Interviewer: The binder covers a largely helical surface of an octopus globin, where hydrophobic side chains mix with polar and charged ones.

The target sequence is: MPAKDEEDVDPATGLMVKEKAAIVESWKYVLPNQKVESIAFFEKLFTTYPQYIDYFPKFKGKQLAEMKEMGSFVLHAKSVFTALTAIVNNLDNADYLVKLLLKTGKDHKMRGVPKQAFRNLALVFMDFMEERLGSNFTPLAKSSWEKALAVVVDVCHKGMTDE

The starting binder, a 73-residue minibinder, is: MKFNFFSREFRIAMFRQFLELLRELAEASGSRRLERIYRKYSRRPGIDDLDELQIVLFEFFSRDFYFFFFPPR

A model of the two together, with the target as the first chain:
């Protein structure tokens, strides 16, 4: 079997076939426990960047312990991780990903979210994955997610600056 | 030619998790749009039309997917 096929690069994303596979394999550790993992992610995000709480009127002035018990917090966290699952499931579908991410950027601009928030989310996500997966977050998975998140951030930023 | 990186069983599990989320979102928001989407797909025993599911996911997340999600109105 030629190893060459695993190293084929998708020109739309810059991801090799083996990098897409590594992303999918790593996500298999998250998806079965999506509720727990998505809550843990948003705990880490709001602990690291507490100023981002202010974009959520329902969460303003609340402690994290209180937020975690709110149905709207849990539902939001699960929604974001469901969207991430859709991204992971469509790494071979650049048309889908580009449309989704351009719209995501536009919607966040309309809410006054700065471009830096997407970069900061990507950093928190990498820390979260390393913490939650431990040794299952292999060097290949880590570098692959870094590439994928760079594309996500770039396309979201384009959606924020389109005419 | 697209690669299928997930087993059929794993993709059925993803579909079921999406349906549960749709139900919760429809209940929390009162959204008739989300309720209609949920009813359309809840009658399926599993995912038999993954291309259609991907279209539904695109439409849903292109409207409501944000880094700082809020529930639909």
């Amino acid at each position: 079997m030629p190893a060459k096929d695993e190293e084929d690069v998708d020109p739309a994303t810059g991801l090799m076939v083996k990098e897409k596979a590594a992303i999918v394999e790593s996500w298999k550790y998250v998806l079965p426990n999506q509720k727990v993992e998505s809550i843990a992610f948003f705990e880490k995000l709001f602990t690291t960047y507490p100023q981002y709480i202010d974009y959520f009127p329902k969460f303003k002035g609340k402690q994290l312990a209180e937020m975690k018990e709110m149905g709207s917090f849990v539902l939001h966290a699960k929604s974001v991780f469901t969207a991430l699952t859709a991204i992971v499931n469509n790494l071979d579908n650049a048309d889908y990903l580009v449309k989704l991410l351009l719209k995501t950027g536009k919607d966040h601009k309309m809410r006054g979210v700065p471009k830096q928030a997407f970069r900061n989310l990507a950093l928190v996500f990498m820390d979260f994955m390393e913490e939650r997966l431990g040794s299952n977050f292999t060097p290949l998975a880590k570098s692959s997610w870094e590439k994928a998140l760079a594309v996500v951030v770039d396309v979201c930023h384009k959606g924020m600056t389109d005419e | 030619m697209k690669f299928n990186f997930f087993s059929r069983e794993f993709r059925i599990a993803m579909f079921r998790q999406f349906l549960e989320l749709l139900r919760e979102l429809a209940e929390a928001s009162g959204s008739r749009r989300l309720e209609r989407i949920y009813r359309k797909y809840s009658r399926r025993p599993g995912i038999d039309d993954l291309d259609e599911l991907q279209i539904v996911l695109f439409e849903f997340f292109s409207r409501d997917f944000y880094f700082f999600f809020f529930p639909p109105r």

How should we read its mutations?

Designer: Every structure and outcome here is a computed view of the interface, with nothing measured in a lab. Each round modifies the best design so far and is compared with it. Mutated residues are the binder's, and the partners they touch are the target's.

Interviewer: The first round pairs F5→P with E24→S. F5 rests on target A21 and V24, and E24 forms a salt bridge with K78.

Designer: The pair is predicted to impair binding and is dropped. The binder has no reliable placement. Proline restricts the backbone and serine removes a charge, so either could be responsible.

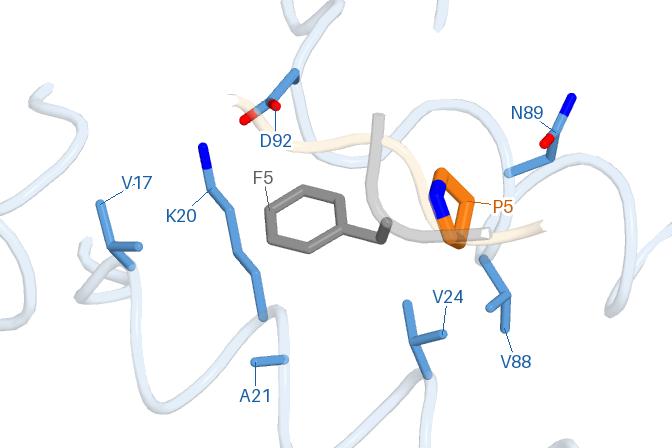
F5→P near target A21 and V24, with the old side chain gray, the new one orange and target residues blue. In every panel, a dashed line is a polar contact in that particular model; only those that persist from model to model count as bonds in the text.

Interviewer: What about F67→S, F68→E and F70→L? F68 touches F56, the backbones of F67 and F70 hydrogen-bond to H108 and H76, and F70 also meets R111.

Designer: They are predicted to be neutral, so the starting design stays. The binder shifts and these positions largely disengage, while its S62 gains a hydrogen bond to target T104, perhaps compensating.

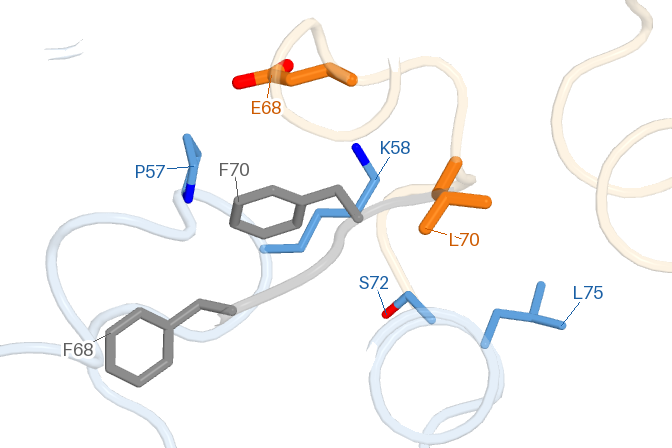
F70→L and F68→E, with target P57, K58, S72 and L75.

Interviewer: Next come F5→W, R11→H and Y66→D. F5 covers A21 and V24, R11 has no steady partner, and Y66 lies against D107, H108 and R111, hydrogen-bonding to the last.

Designer: The modelled interaction hardly changes, and none is kept. W5 also reaches V17 and K20, and H11 hydrogen-bonds to N89, but D66 only grazes D107. Gains and losses may cancel.

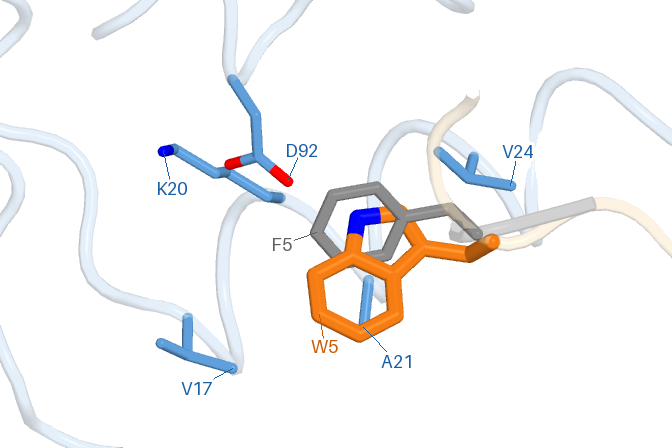
F5→W beside target V17, K20, A21 and V24.

Interviewer: And F10→W, E24→F and F58→V? F10 touches K28 and L31, E24 pairs with K78, and F58 contacts Y96, K99 and L100.

Designer: The calculation strongly disfavors them, and they are discarded. With no dependable arrangement to inspect, the lost salt bridge is just one suspect, alongside added bulk at 10 and reduced bulk at 58.

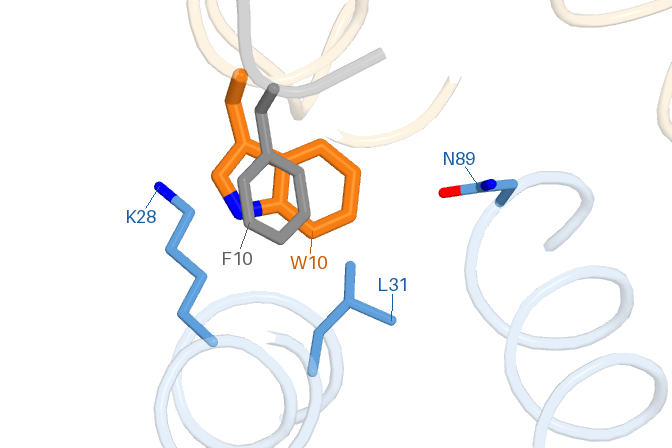
F10→W with target K28, L31 and N89.

Interviewer: Take L57→Q with F58→H. L57 brushes A86 and Y96, while F58 sits against Y96, K99 and L100.

Designer: Predicted binding stays level, so neither is adopted. Q57 hydrogen-bonds to N89 and N90, possibly offsetting the smaller reach of H58, which touches only Y96.

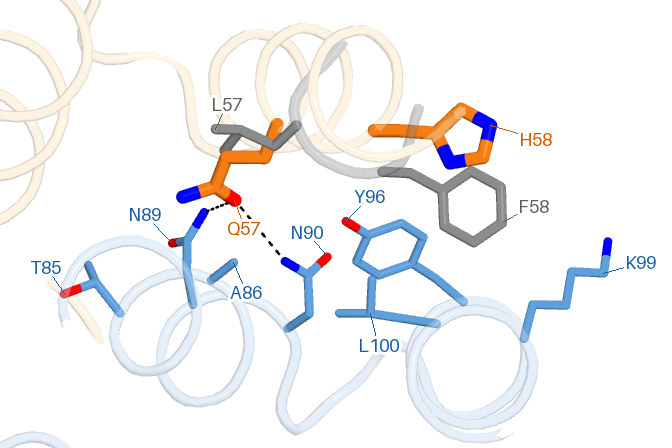
L57→Q and F58→H near target N89, N90 and Y96.

Interviewer: How about M14→E, E24→L and F65→Y? M14 contacts L31 and T85, E24 has its K78 bridge, and F65 touches A83.

Designer: They are predicted to be highly deleterious and are rejected. The binder's position becomes uncertain. A charge beside greasy L31 could be costly, as could losing the bridge.

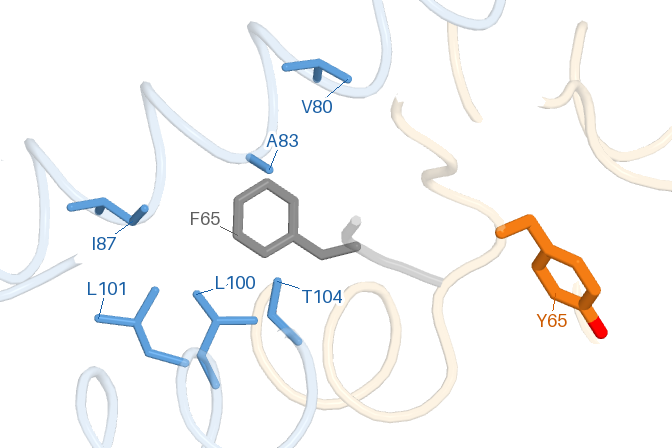
F65→Y overlaid on the earlier pose, with target V80, A83 and L100.

Interviewer: Now F58→H joins F61→Y and F70→Y. F58 covers the Y96 and L100 patch, F61 touches T82, A83 and A86, and F70 meets H76 and R111.

Designer: The calculation is indifferent, and we keep the starting design. H58 touches L100, Y61 meets S79 and A83, and Y70 has no lasting partner. This face seems to tolerate more polar rings.

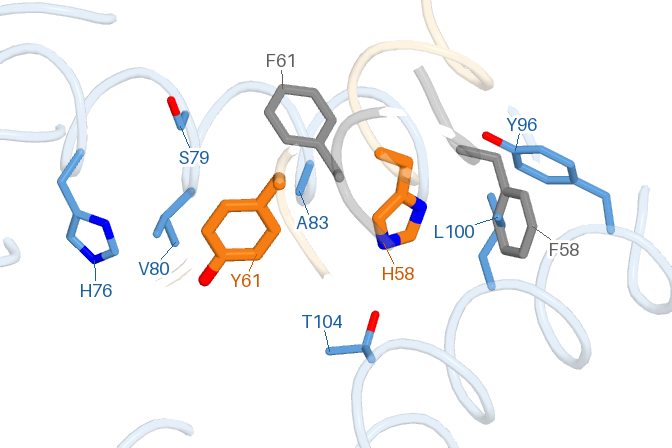
F61→Y and F58→H with target S79, A83 and L100.

Interviewer: What does F10→E do alone? The phenylalanine lies against K28 and L31.

Designer: It is predicted to improve binding and gives us a new best design so far. E10 still lies along K28 and adds a salt bridge to it, while the binder's F6 picks up L31. An acid probably suits this spot because it can engage the lysine's charged tip.

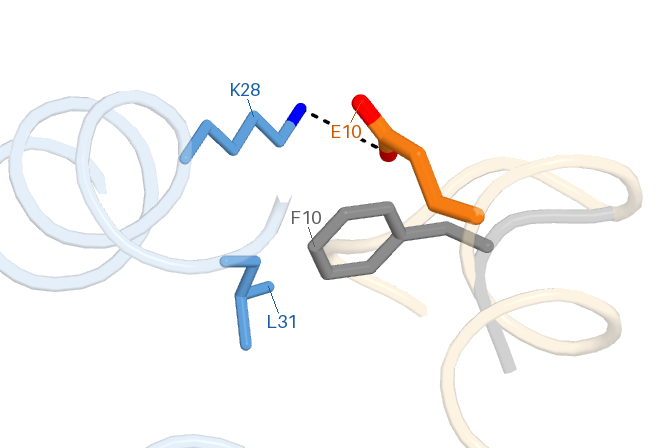
F10→E beside target K28 and L31.

Interviewer: Then F18→H, I55→F and F68→S. F18 touches T82 and T85, and I55 touches Y96. F68 now contacts L45 and L121, with a backbone hydrogen bond to H76.

Designer: The modelled interaction gets stronger, and all three carry forward. H18 keeps both threonines, F55 extends to L100, and S68 only skims P57. The larger ring at 55 may cover its hydrophobic patch better, but this round cannot divide the credit.

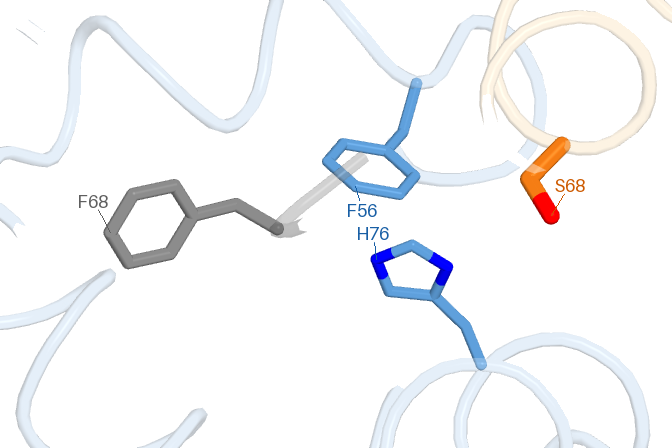
F68→S with target F56 and H76.

Interviewer: Consider F6→Y, F55→Y and F65→W. F6 touches V24, K28, L31, V88 and N89, F55 covers Y96 and L100, and F65 meets H76.

Designer: The set is predicted to be neutral and is left behind. Y6 trades L31 and V88 for a hydrogen bond to N89, Y55 keeps both neighbors, and W65 adds R111. Losses elsewhere, including binder Q54's hydrogen bond to N90, may balance that.

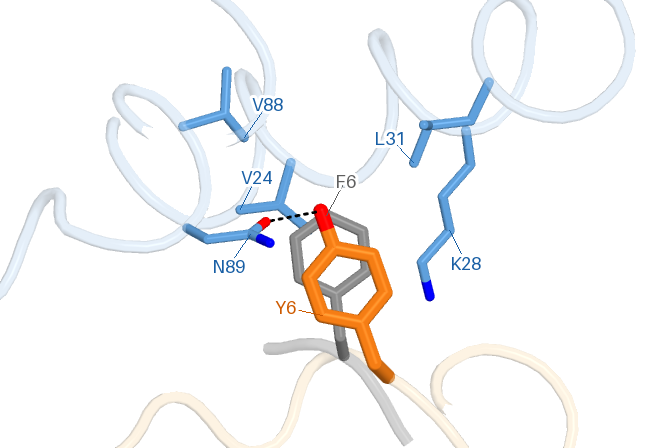
F6→Y among target V24, K28, L31, V88 and N89.

Interviewer: What if H18→F restores the original residue? The histidine touches T82 and T85.

Designer: That is predicted to diminish binding sharply, so H18 stays. Phenylalanine meets the same threonines, but the binder shifts, and its F55 loses target L100. A smaller, polar ring may suit these hydroxyl-bearing neighbors, though the local contacts don't explain so large an effect.

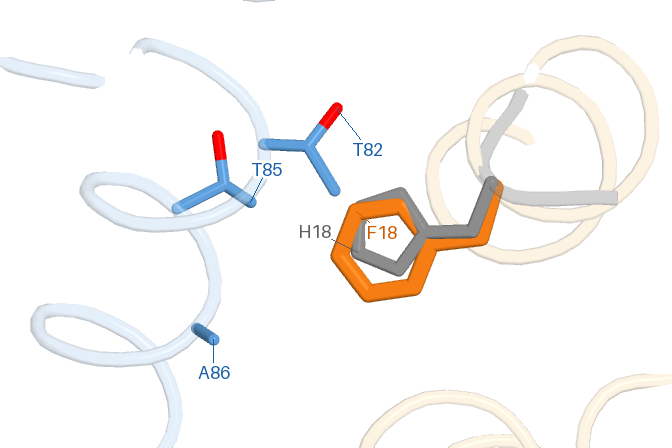
H18→F beside target T82, T85 and A86.

Interviewer: Next, F5→L with F6→Y. F5 spans V17, K20, A21 and V24, with a backbone hydrogen bond to K28. F6 sits among V24, K28, L31, V88 and N89.

Designer: The calculation favors the pair, making this the best design so far. L5 retains A21, V24 and the backbone bond, and Y6 hydrogen-bonds to N89. Farther away, binder F69 gains K58 and L75. Since Y6 also appears in a neutral round, its hydrogen bond alone may not account for the gain.

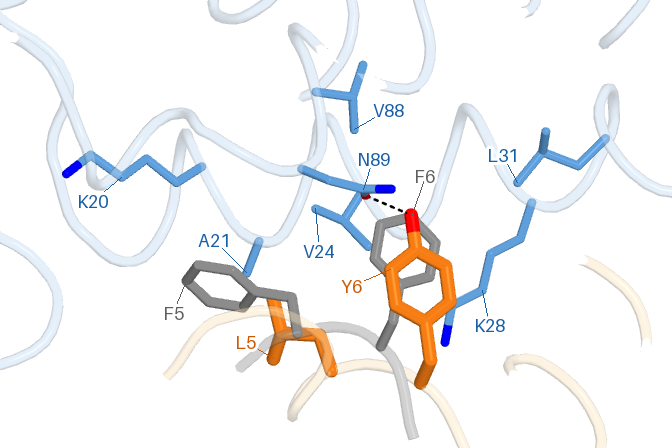
F6→Y and F5→L with target A21, V24, K28 and N89.

Interviewer: How do F3→Q, D51→A and F55→W fare? F3 touches N89, D51 grazes N90, and F55 covers Y96 and L100.

Designer: The modelled interaction gets weaker, and they are set aside. W55 adds K99, and the backbones at 51 and 55 hydrogen-bond to Y96. But Q3 disengages and binder F69 loses K58 and L75, which may outweigh those additions.

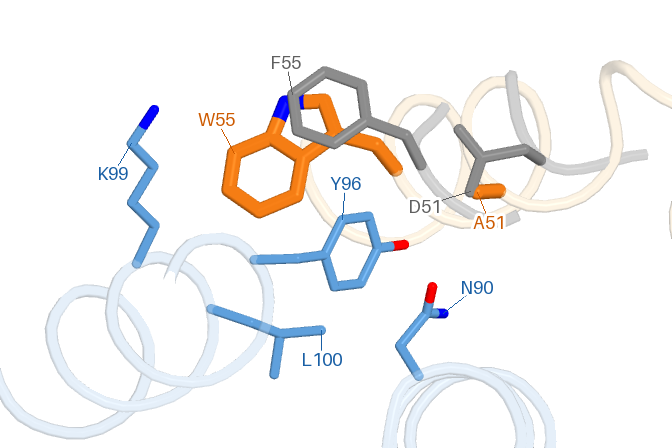
F55→W and D51→A near target N90, Y96, K99 and L100.

Interviewer: And L25→F by itself? The leucine touches L75.

Designer: It is strongly disfavored by the calculation, so leucine remains. F25 reaches S79 as well as L75, but the binder moves, losing contacts with Q34 and N89. The ring is probably too bulky to fit without displacing the helix.

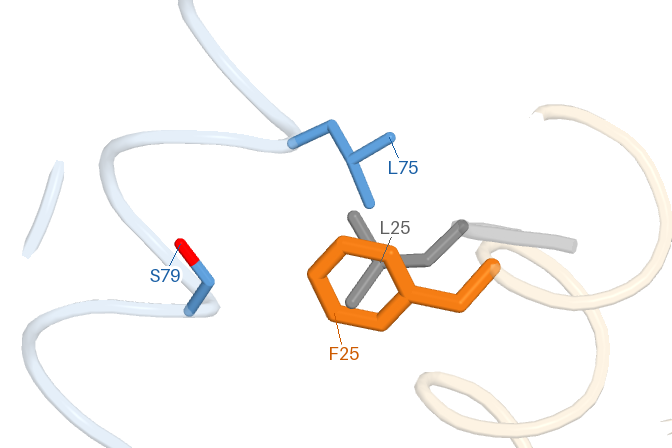
L25→F beside target L75 and S79.

Interviewer: Take E24→K, D51→L and F65→W. E24 touches L75 and pairs with K78, D51 brushes N90, and F65 contacts L75 and H76.

Designer: Predicted binding falls steeply, and all are dropped. No trustworthy placement emerges. W65 is tolerated in an earlier combination, so suspicion leans toward a lysine facing K78, though L51 isn't cleared.

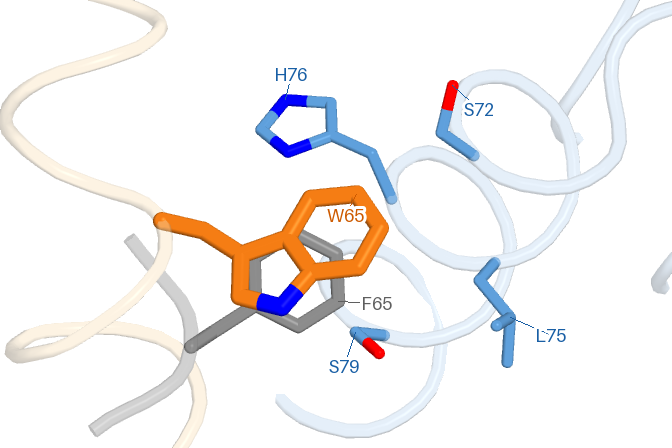
F65→W with target S72, L75, H76 and S79.

Interviewer: What about F61→M, R63→K and F65→G? F61 touches H76, S79 and V80, R63 sits near the like-charged K103, and F65 covers L75 and H76.

Designer: They are predicted to be deleterious and aren't kept. In a shifted pose, M61 meets S79, T82 and A83, K63 has no steady partner, and G65 hardly reaches R111. Removing both rings from H76 may unseat this helix, and glycine could also loosen it.

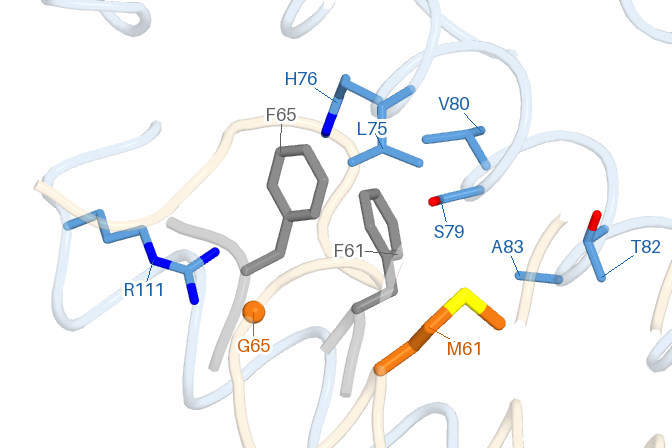
F61→M and F65→G with target L75, H76, S79 and A83.

Interviewer: Now H18→F, L25→F and Y66→L. The old residues touch T82, L75 and R111, respectively.

Designer: The combination is predicted to impair binding severely and is rejected. F18 adds T85, F25 adds S79, and L66 just brushes H76 as the binder shifts. Each phenylalanine is already disfavored alone, so this says little about L66.

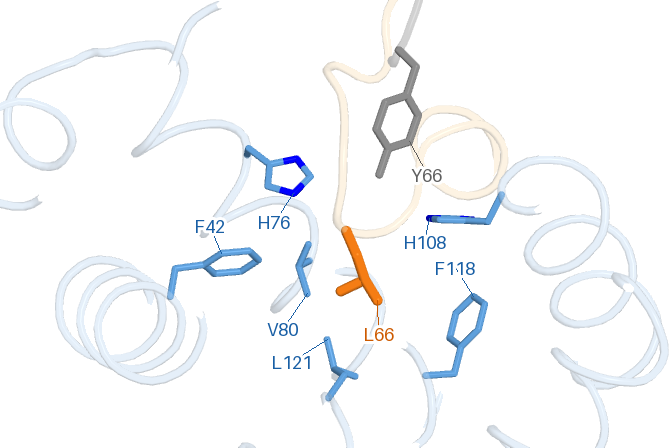
Y66→L with target H76, V80 and H108.

Interviewer: And M14→L with F70→L? M14 lightly touches L31, T85 and N89, while F70 nestles among F56, K58, F59 and S72.

Designer: The modelled interaction weakens, so neither stays. L14 settles against L31, but L70 loses its partners and the binder moves. F70→L is part of a neutral round earlier, so the ring may matter only once it occupies this aromatic patch, or L14 may be responsible.

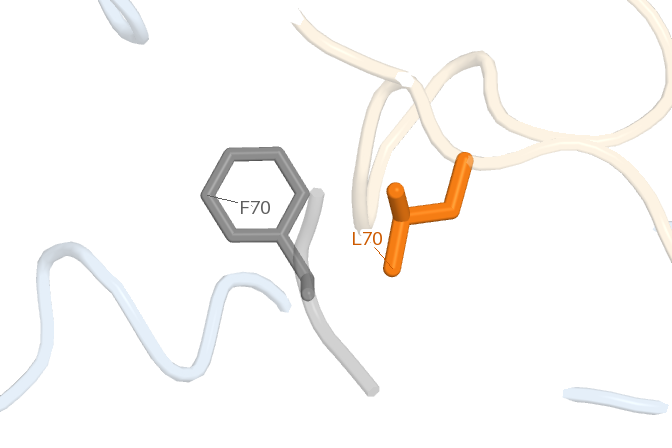
F70→L, with no target residue near enough to be drawn.

Interviewer: Which design comes out best overall?

Designer: The one carrying F5→L, F6→Y, F10→E, F18→H, I55→F and F68→S. Its predicted binding is far better than the starting design's, and its interface is modelled with confidence.

Its sequence is: MKFNLYSREERIAMFRQHLELLRELAEASGSRRLERIYRKYSRRPGIDDLDELQFVLFEFFSRDFYFSFFPPR

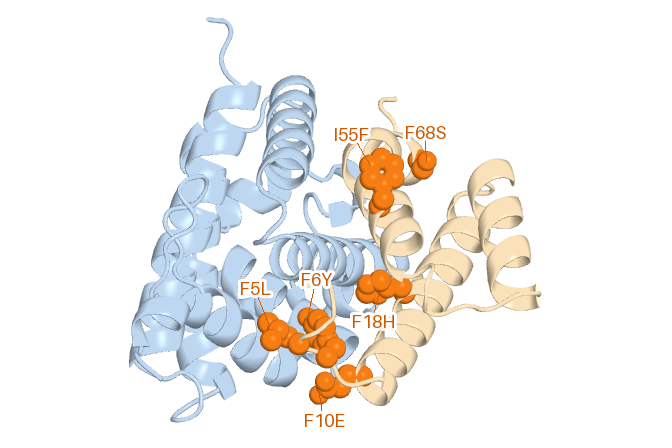
The final complex, with the target pale blue, the binder pale orange and side chains that differ from the start as orange spheres.

Interviewer: So what does this target want from a binder?

Designer: The predictions favor acids at binder positions 10 and 24, facing target K28 and K78. The evidence at 10 is direct, whereas at 24 every replacement is disfavored but comes with other mutations. Single mutations also support histidine at 18 beside T82, and leucine at 25 against L75.

With less certainty, they favor leucine at 5 over A21 and V24, tyrosine at 6 bonding to N89, and aromatic rings at 55 and 58 by L100, at 61 and 65 around H76, and at 70 near F56 and F59. They argue against phenylalanine at 18 or 25, giving up the acid at 24, and removing the rings at 61 and 65 together.